Interviewer: The target is the chorismatase FkbO/Hyg5-like N-terminal domain-containing protein from Thioalkalivibrio.

Target sequence: MAPHLHNRLVSPGTTLPDGLHVRLDASAGIHAESGQIEVTPGLEALPPDLYIENWWGDGPARGTSAAPLHLLEFDDVLFAAWQGPDHPLREQTKQAYRQLLNACRERRFEHPARIWNYFSDIHGDEQGQERYQAFCIGRAEALETLEVPLGSMPAATAIGTRQPGLFVYLIATRAPARAIENPRQVSAYHYPERYSPRSPAFARATLLLTATGPMLMVSGTASIVGHESRHPDDVVAQARETVANLQALHDTAGRELPGPSWLRVYLRRPEDRAAVAGVIAEHYKAMKPGPVIQWAQGDICRPELLLEIEGVHA

Starting minibinder: MTERDRKIKVYMKQAVEIYGPERVARAQAVSLNWAQAQGMSEADARALFAEAHREVEEEQRRRQ

Designer: The structures and the changes in binding are all predictions, and none is a measurement.

Interviewer: The first trial is I18L. In helix 1, binder Ile18 rests against target Pro176, Ala177, Arg178 and Leu209. What does leucine do?

Designer: It is expected to hurt, and the binder can no longer be placed reliably. Both residues are hydrophobic and equal in size, so isoleucine's branching near the backbone may suit this patch better.

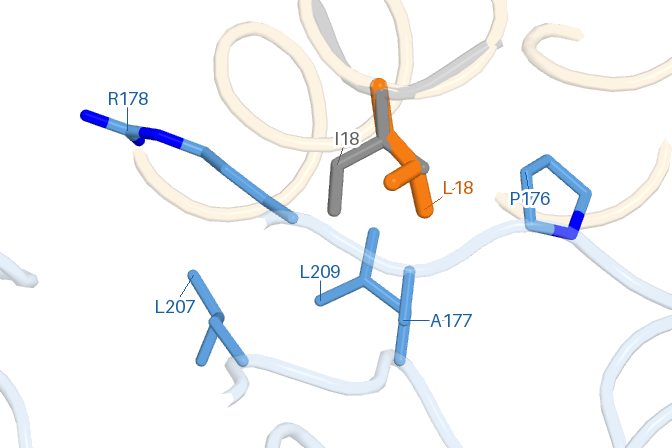
I18L laid onto the earlier pose, with the old side chain gray, the new one orange, and target Pro176, Ala177, Arg178 and Leu209 blue. Only one of the repeated predictions is pictured each time, with dashes for its possible hydrogen bonds; some don't hold up in repeat predictions, and the text doesn't count them.

Interviewer: What about Q14K with R23I? Binder Gln14, in helix 1, touches target Leu207 and Leu209 and hydrogen-bonds to the Ala253 backbone. The binder's loop residue Arg23 grazes target Pro176.

Designer: Predicted binding is reduced, and the pose is uncertain. A charge beside two leucines may be costly, but either substitution could be responsible.

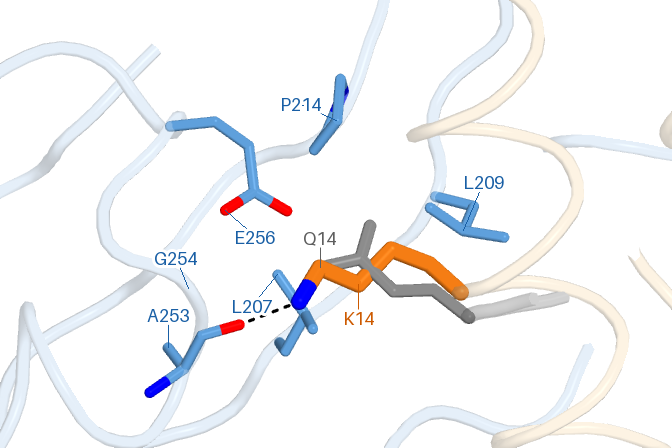
Q14K near target Leu207, Leu209 and Ala253.

Interviewer: And W34Y? Binder Trp34, in helix 2, lies against target Thr212 and Gly213.

Designer: Predicted binding is greatly improved, and this becomes the reference, the design that further substitutions build on. Tyrosine keeps both contacts, while binder Gln14 gains a hydrogen bond to target Arg178 and binder Val30 reaches target Met1. The smaller ring may let the binder settle better against this loop.

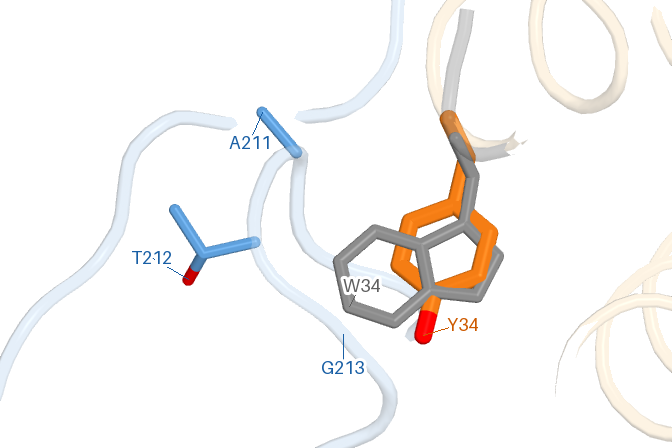
W34Y beside target Ala211, Thr212 and Gly213.

Interviewer: How does I18M fare, where binder Ile18 meets target Pro176 through Arg178 and Leu209?

Designer: It is predicted to destabilize the complex. Methionine loses target Arg178 while keeping the rest, so its flexible chain may fill the patch less well in this design.

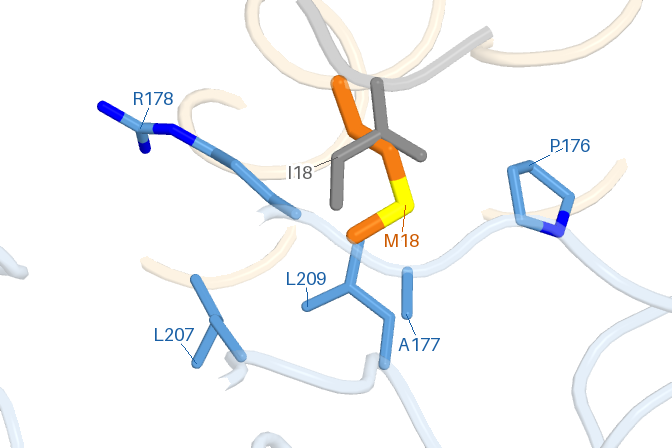
I18M among target Pro176, Ala177, Arg178 and Leu209.

Interviewer: Suppose I18R comes with Y19R, replacing that isoleucine and its binder neighbour Tyr19, which leans on target Pro176.

Designer: The pair is expected to hurt badly, and no dependable pose emerges. Two positive charges probably suit this largely nonpolar patch poorly, especially near target Arg178.

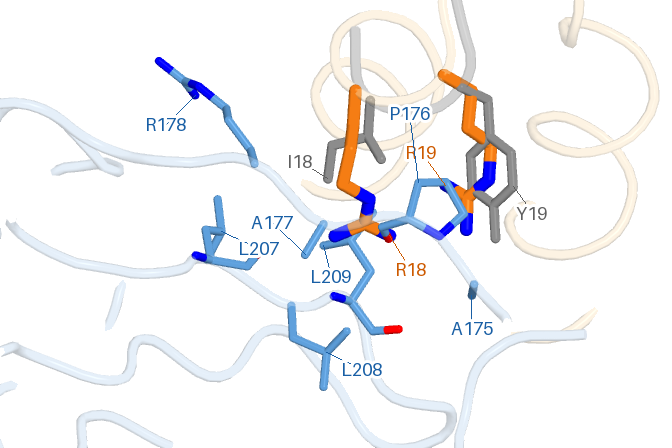
I18R and Y19R laid onto the earlier pose, near target Pro176, Arg178 and Leu209.

Interviewer: R26E reverses a charge in helix 2, where binder Arg26 has no lasting contact with the target. What happens?

Designer: It is expected to help, and joins W34Y in the reference. Glutamate makes no steady contact either, and binder Gln14 loses its hydrogen bond to target Arg178, so the contacts don't explain the gain.

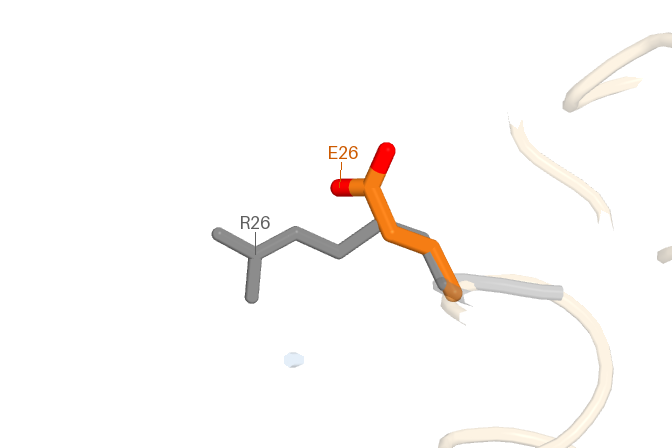
R26E, with no target residue close enough to draw.

Interviewer: What of Y34Q, where binder Tyr34 covers target Thr212 and Gly213?

Designer: Predicted binding is sharply reduced. Glutamine only brushes target Thr210 and Ala211, although binder Ile18 picks up target Leu207. This target loop seems to favor a broad aromatic face.

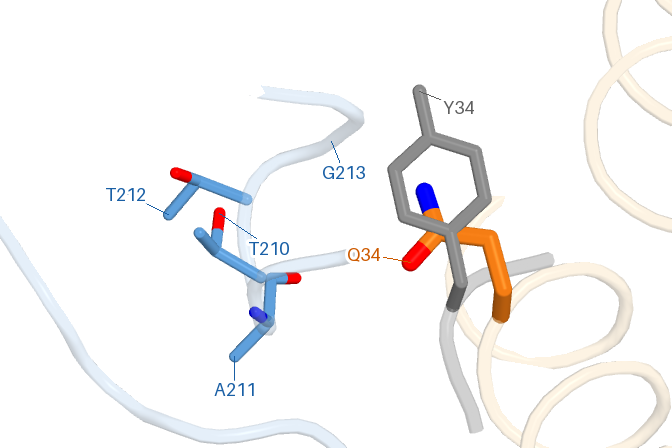
Y34Q beside target Thr210 through Gly213.

Interviewer: Take R23G with V30L. Binder Arg23 now rests on target Pro176, and binder Val30, in helix 2, on target Met1 and Ala2.

Designer: Together they are predicted to destabilize the complex. Glycine loses the proline contact, and leucine keeps target Ala2 but trades Met1 for Leu209. A looser binder loop or the extra bulk could be at fault.

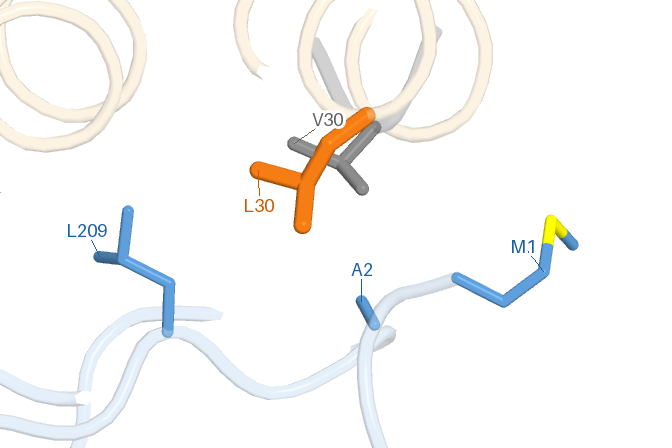
V30L near target Met1, Ala2 and Leu209.

Interviewer: And I18E, in the binder isoleucine's site against target Pro176 through Arg178 and Leu209?

Designer: It is expected to hurt a great deal, with no trustworthy pose. Even with target Arg178 nearby, stripping water from a carboxylate probably costs too much here.

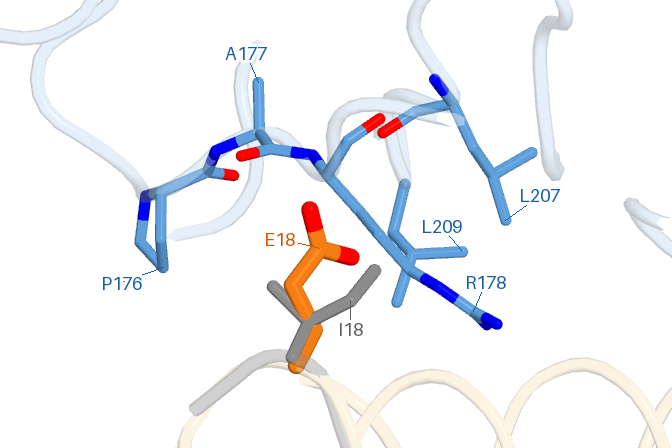
I18E among target Pro176, Arg178 and Leu209.

Interviewer: How about Q14A with V30Y? Binder Gln14 contacts target Leu207, Leu209 and the Ala253 backbone, and binder Val30 touches target Met1 and Ala2.

Designer: Predicted binding is much reduced. Alanine touches only target Pro214, while tyrosine keeps valine's partners. Binder Val10, Ala15 and Glu17 gain packing against target Leu257, Leu209 and Arg178 respectively, but binder Tyr11 loses its hydrogen bond to the target's Thr210 backbone. Helix 1 may have shifted, though neither substitution can be singled out.

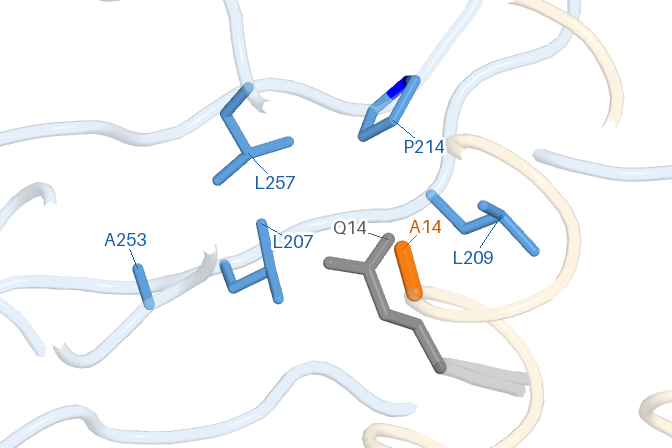
Q14A near target Leu207, Leu209 and Pro214.

Interviewer: Y11V replaces that binder Tyr11, which also lies against target Leu209, Gly213 and Pro214. What follows?

Designer: A less stable complex is predicted. Valine retains only target Pro214. Binder Tyr34 also gains that proline, and binder Val30 loses target Met1. Valine probably lacks the reach, and has no hydroxyl for the hydrogen bond.

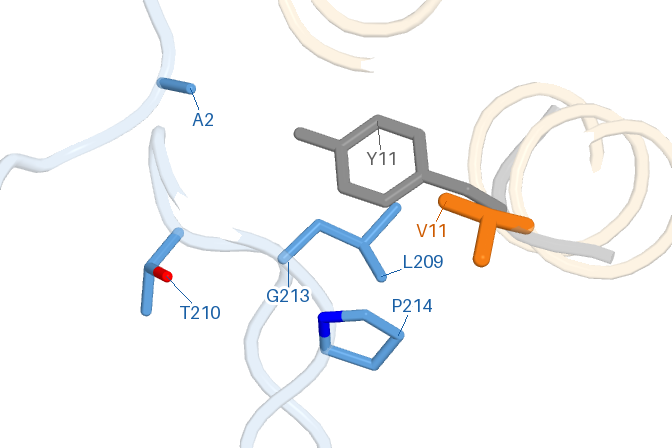
Y11V beside target Leu209, Thr210, Gly213 and Pro214.

Interviewer: What does Y19G do? Binder Tyr19 touches target Pro176.

Designer: It is predicted to destabilize the complex severely. Glycine holds no steady contact. Aromatic rings stack well on proline, and glycine tends to weaken helices, so both effects may contribute.

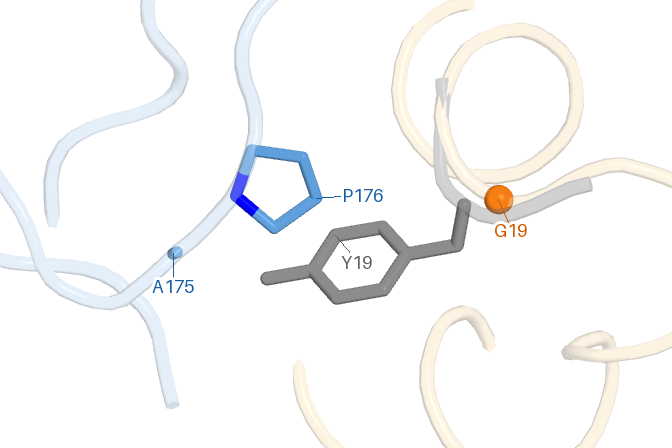
Y19G beside target Ala175 and Pro176.

Interviewer: And R23Y, where binder Arg23 meets the same target proline?

Designer: That is expected to hurt. Tyrosine finds no lasting partner, while binder Arg6 gains a salt bridge to target Glu256. These contacts leave the cause unclear.

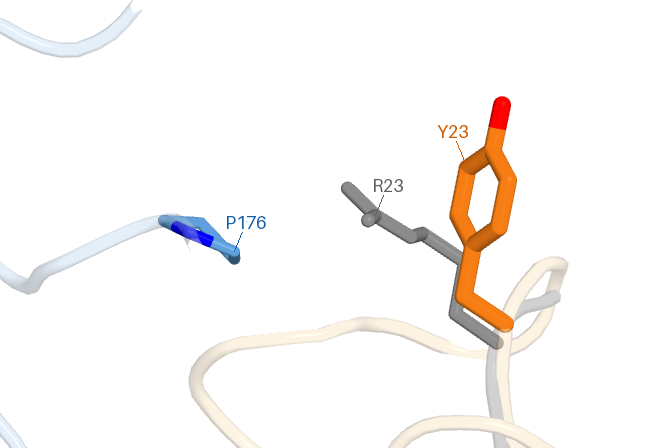
R23Y near target Pro176.

Interviewer: Consider Y11L. Binder Tyr11 spans target Leu209, Gly213 and Pro214 and bonds to the Thr210 backbone.

Designer: Predicted binding is reduced. Leucine keeps only target Pro214, and binder Gln14 and Val30 lose target Leu209 and Met1 respectively. Binder Arg6 pairs with target Glu256, and binder Glu26 and Asn33 bond to the target backbone at Met1 and Ala211. Those gains apparently cannot replace tyrosine's ring and hydroxyl.

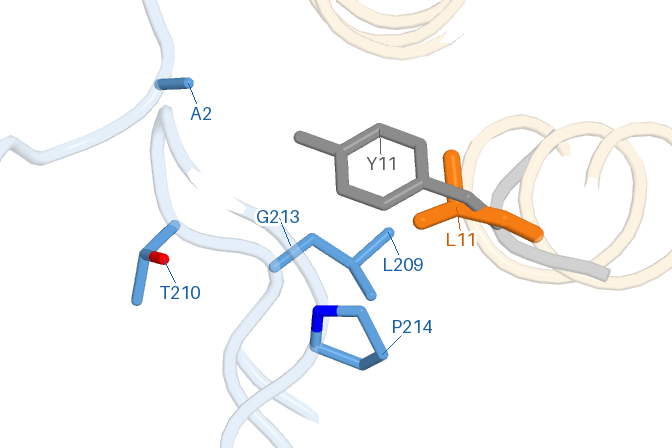
Y11L beside target Leu209, Thr210, Gly213 and Pro214.

Interviewer: I18M returns, now with R26E present. Binder Ile18 still meets target Pro176 through Arg178 and Leu209. What is the result?

Designer: Predicted binding is essentially unchanged, so the reference keeps isoleucine. This time methionine holds all those contacts and adds target Leu207. Retaining target Arg178 may be why it is tolerated here.

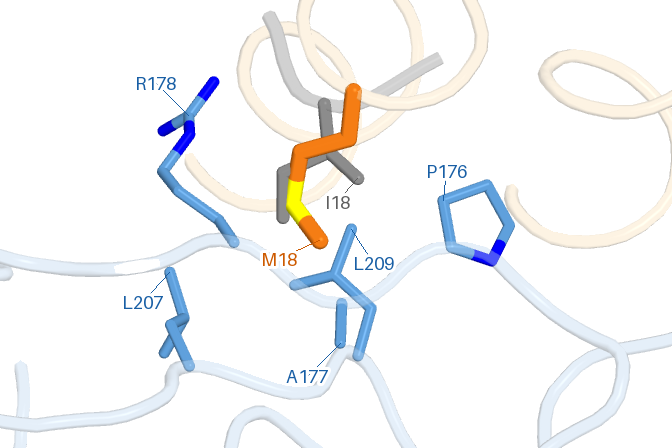
I18M among target Pro176, Arg178, Leu207 and Leu209.

Interviewer: What about Q14L with Q28R? Binder Gln14 touches target Leu207 and Leu209 and bonds to the Ala253 backbone. Binder Gln28, in helix 2, has no regular target partner.

Designer: The pair is predicted to stabilize the complex, and both enter the reference. Leucine gives up the hydrogen bond, keeps both target leucines and adds Pro214, while arginine makes no steady contact. A better hydrophobic match is plausible, but neither substitution appears alone.

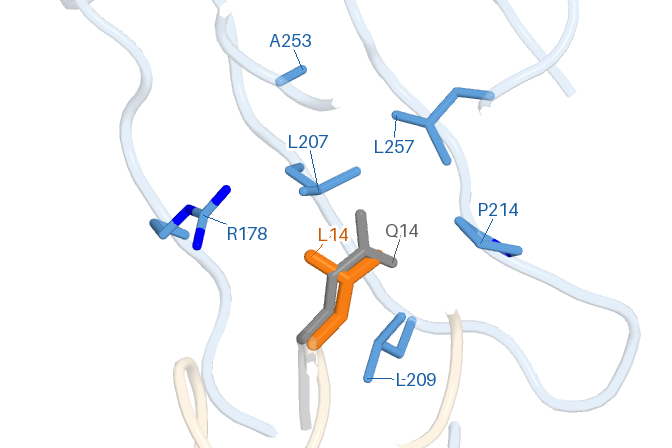
Q14L near target Leu207, Leu209 and Pro214.

Interviewer: And R23L, with binder Arg23 still against target Pro176?

Designer: It is expected to make little difference, and arginine stays. Leucine has no stable contact, suggesting that touching the proline from this position matters little.

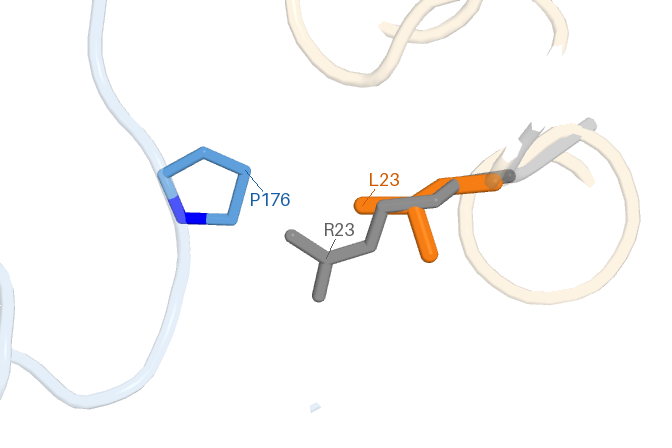
R23L near target Pro176.

Interviewer: Which design is best overall?

Designer: The one carrying Q14L, R26E, Q28R and W34Y. Its predicted binding is greatly improved over the start, and its interface is modelled with confidence.

Final sequence: MTERDRKIKVYMKLAVEIYGPERVAEARAVSLNYAQAQGMSEADARALFAEAHREVEEEQRRRQ

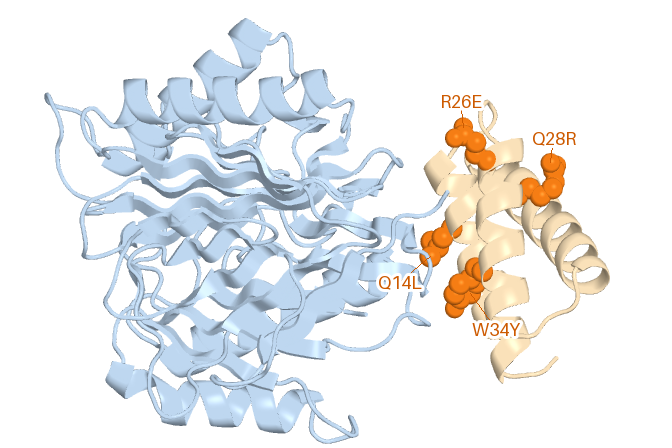
The final complex, with the target pale blue, the binder pale orange and the side chains that differ from the start as orange spheres.

Interviewer: What does this target want from a binder?

Designer: The predictions favor a helix that covers the nonpolar surface around target Leu207, Leu209, Pro176 and Pro214. Binder position 11 favors tyrosine, which both packs and bonds to the target's Thr210 backbone. Position 14 accommodates leucine, with the credit shared with Q28R. Position 18 favors isoleucine, with methionine at best its equal, and position 19 a tyrosine against target Pro176. Alongside them, binder Glu17 forms a salt bridge with target Arg178, and binder Val10 touches target Glu256.

On helix 2, the predictions favor tyrosine over tryptophan or glutamine at position 34, facing target Thr212 and Gly213. Binder Val30 covers target Met1 and Ala2, and larger residues there appear only in unfavorable pairs. Glutamate is favored over arginine at position 26, for no evident reason.

In the binder, the predictions argue against charge or leucine at 18, smaller aliphatic residues at 11, tyrosine at 23, and removing the aromatic rings at 19 and 34.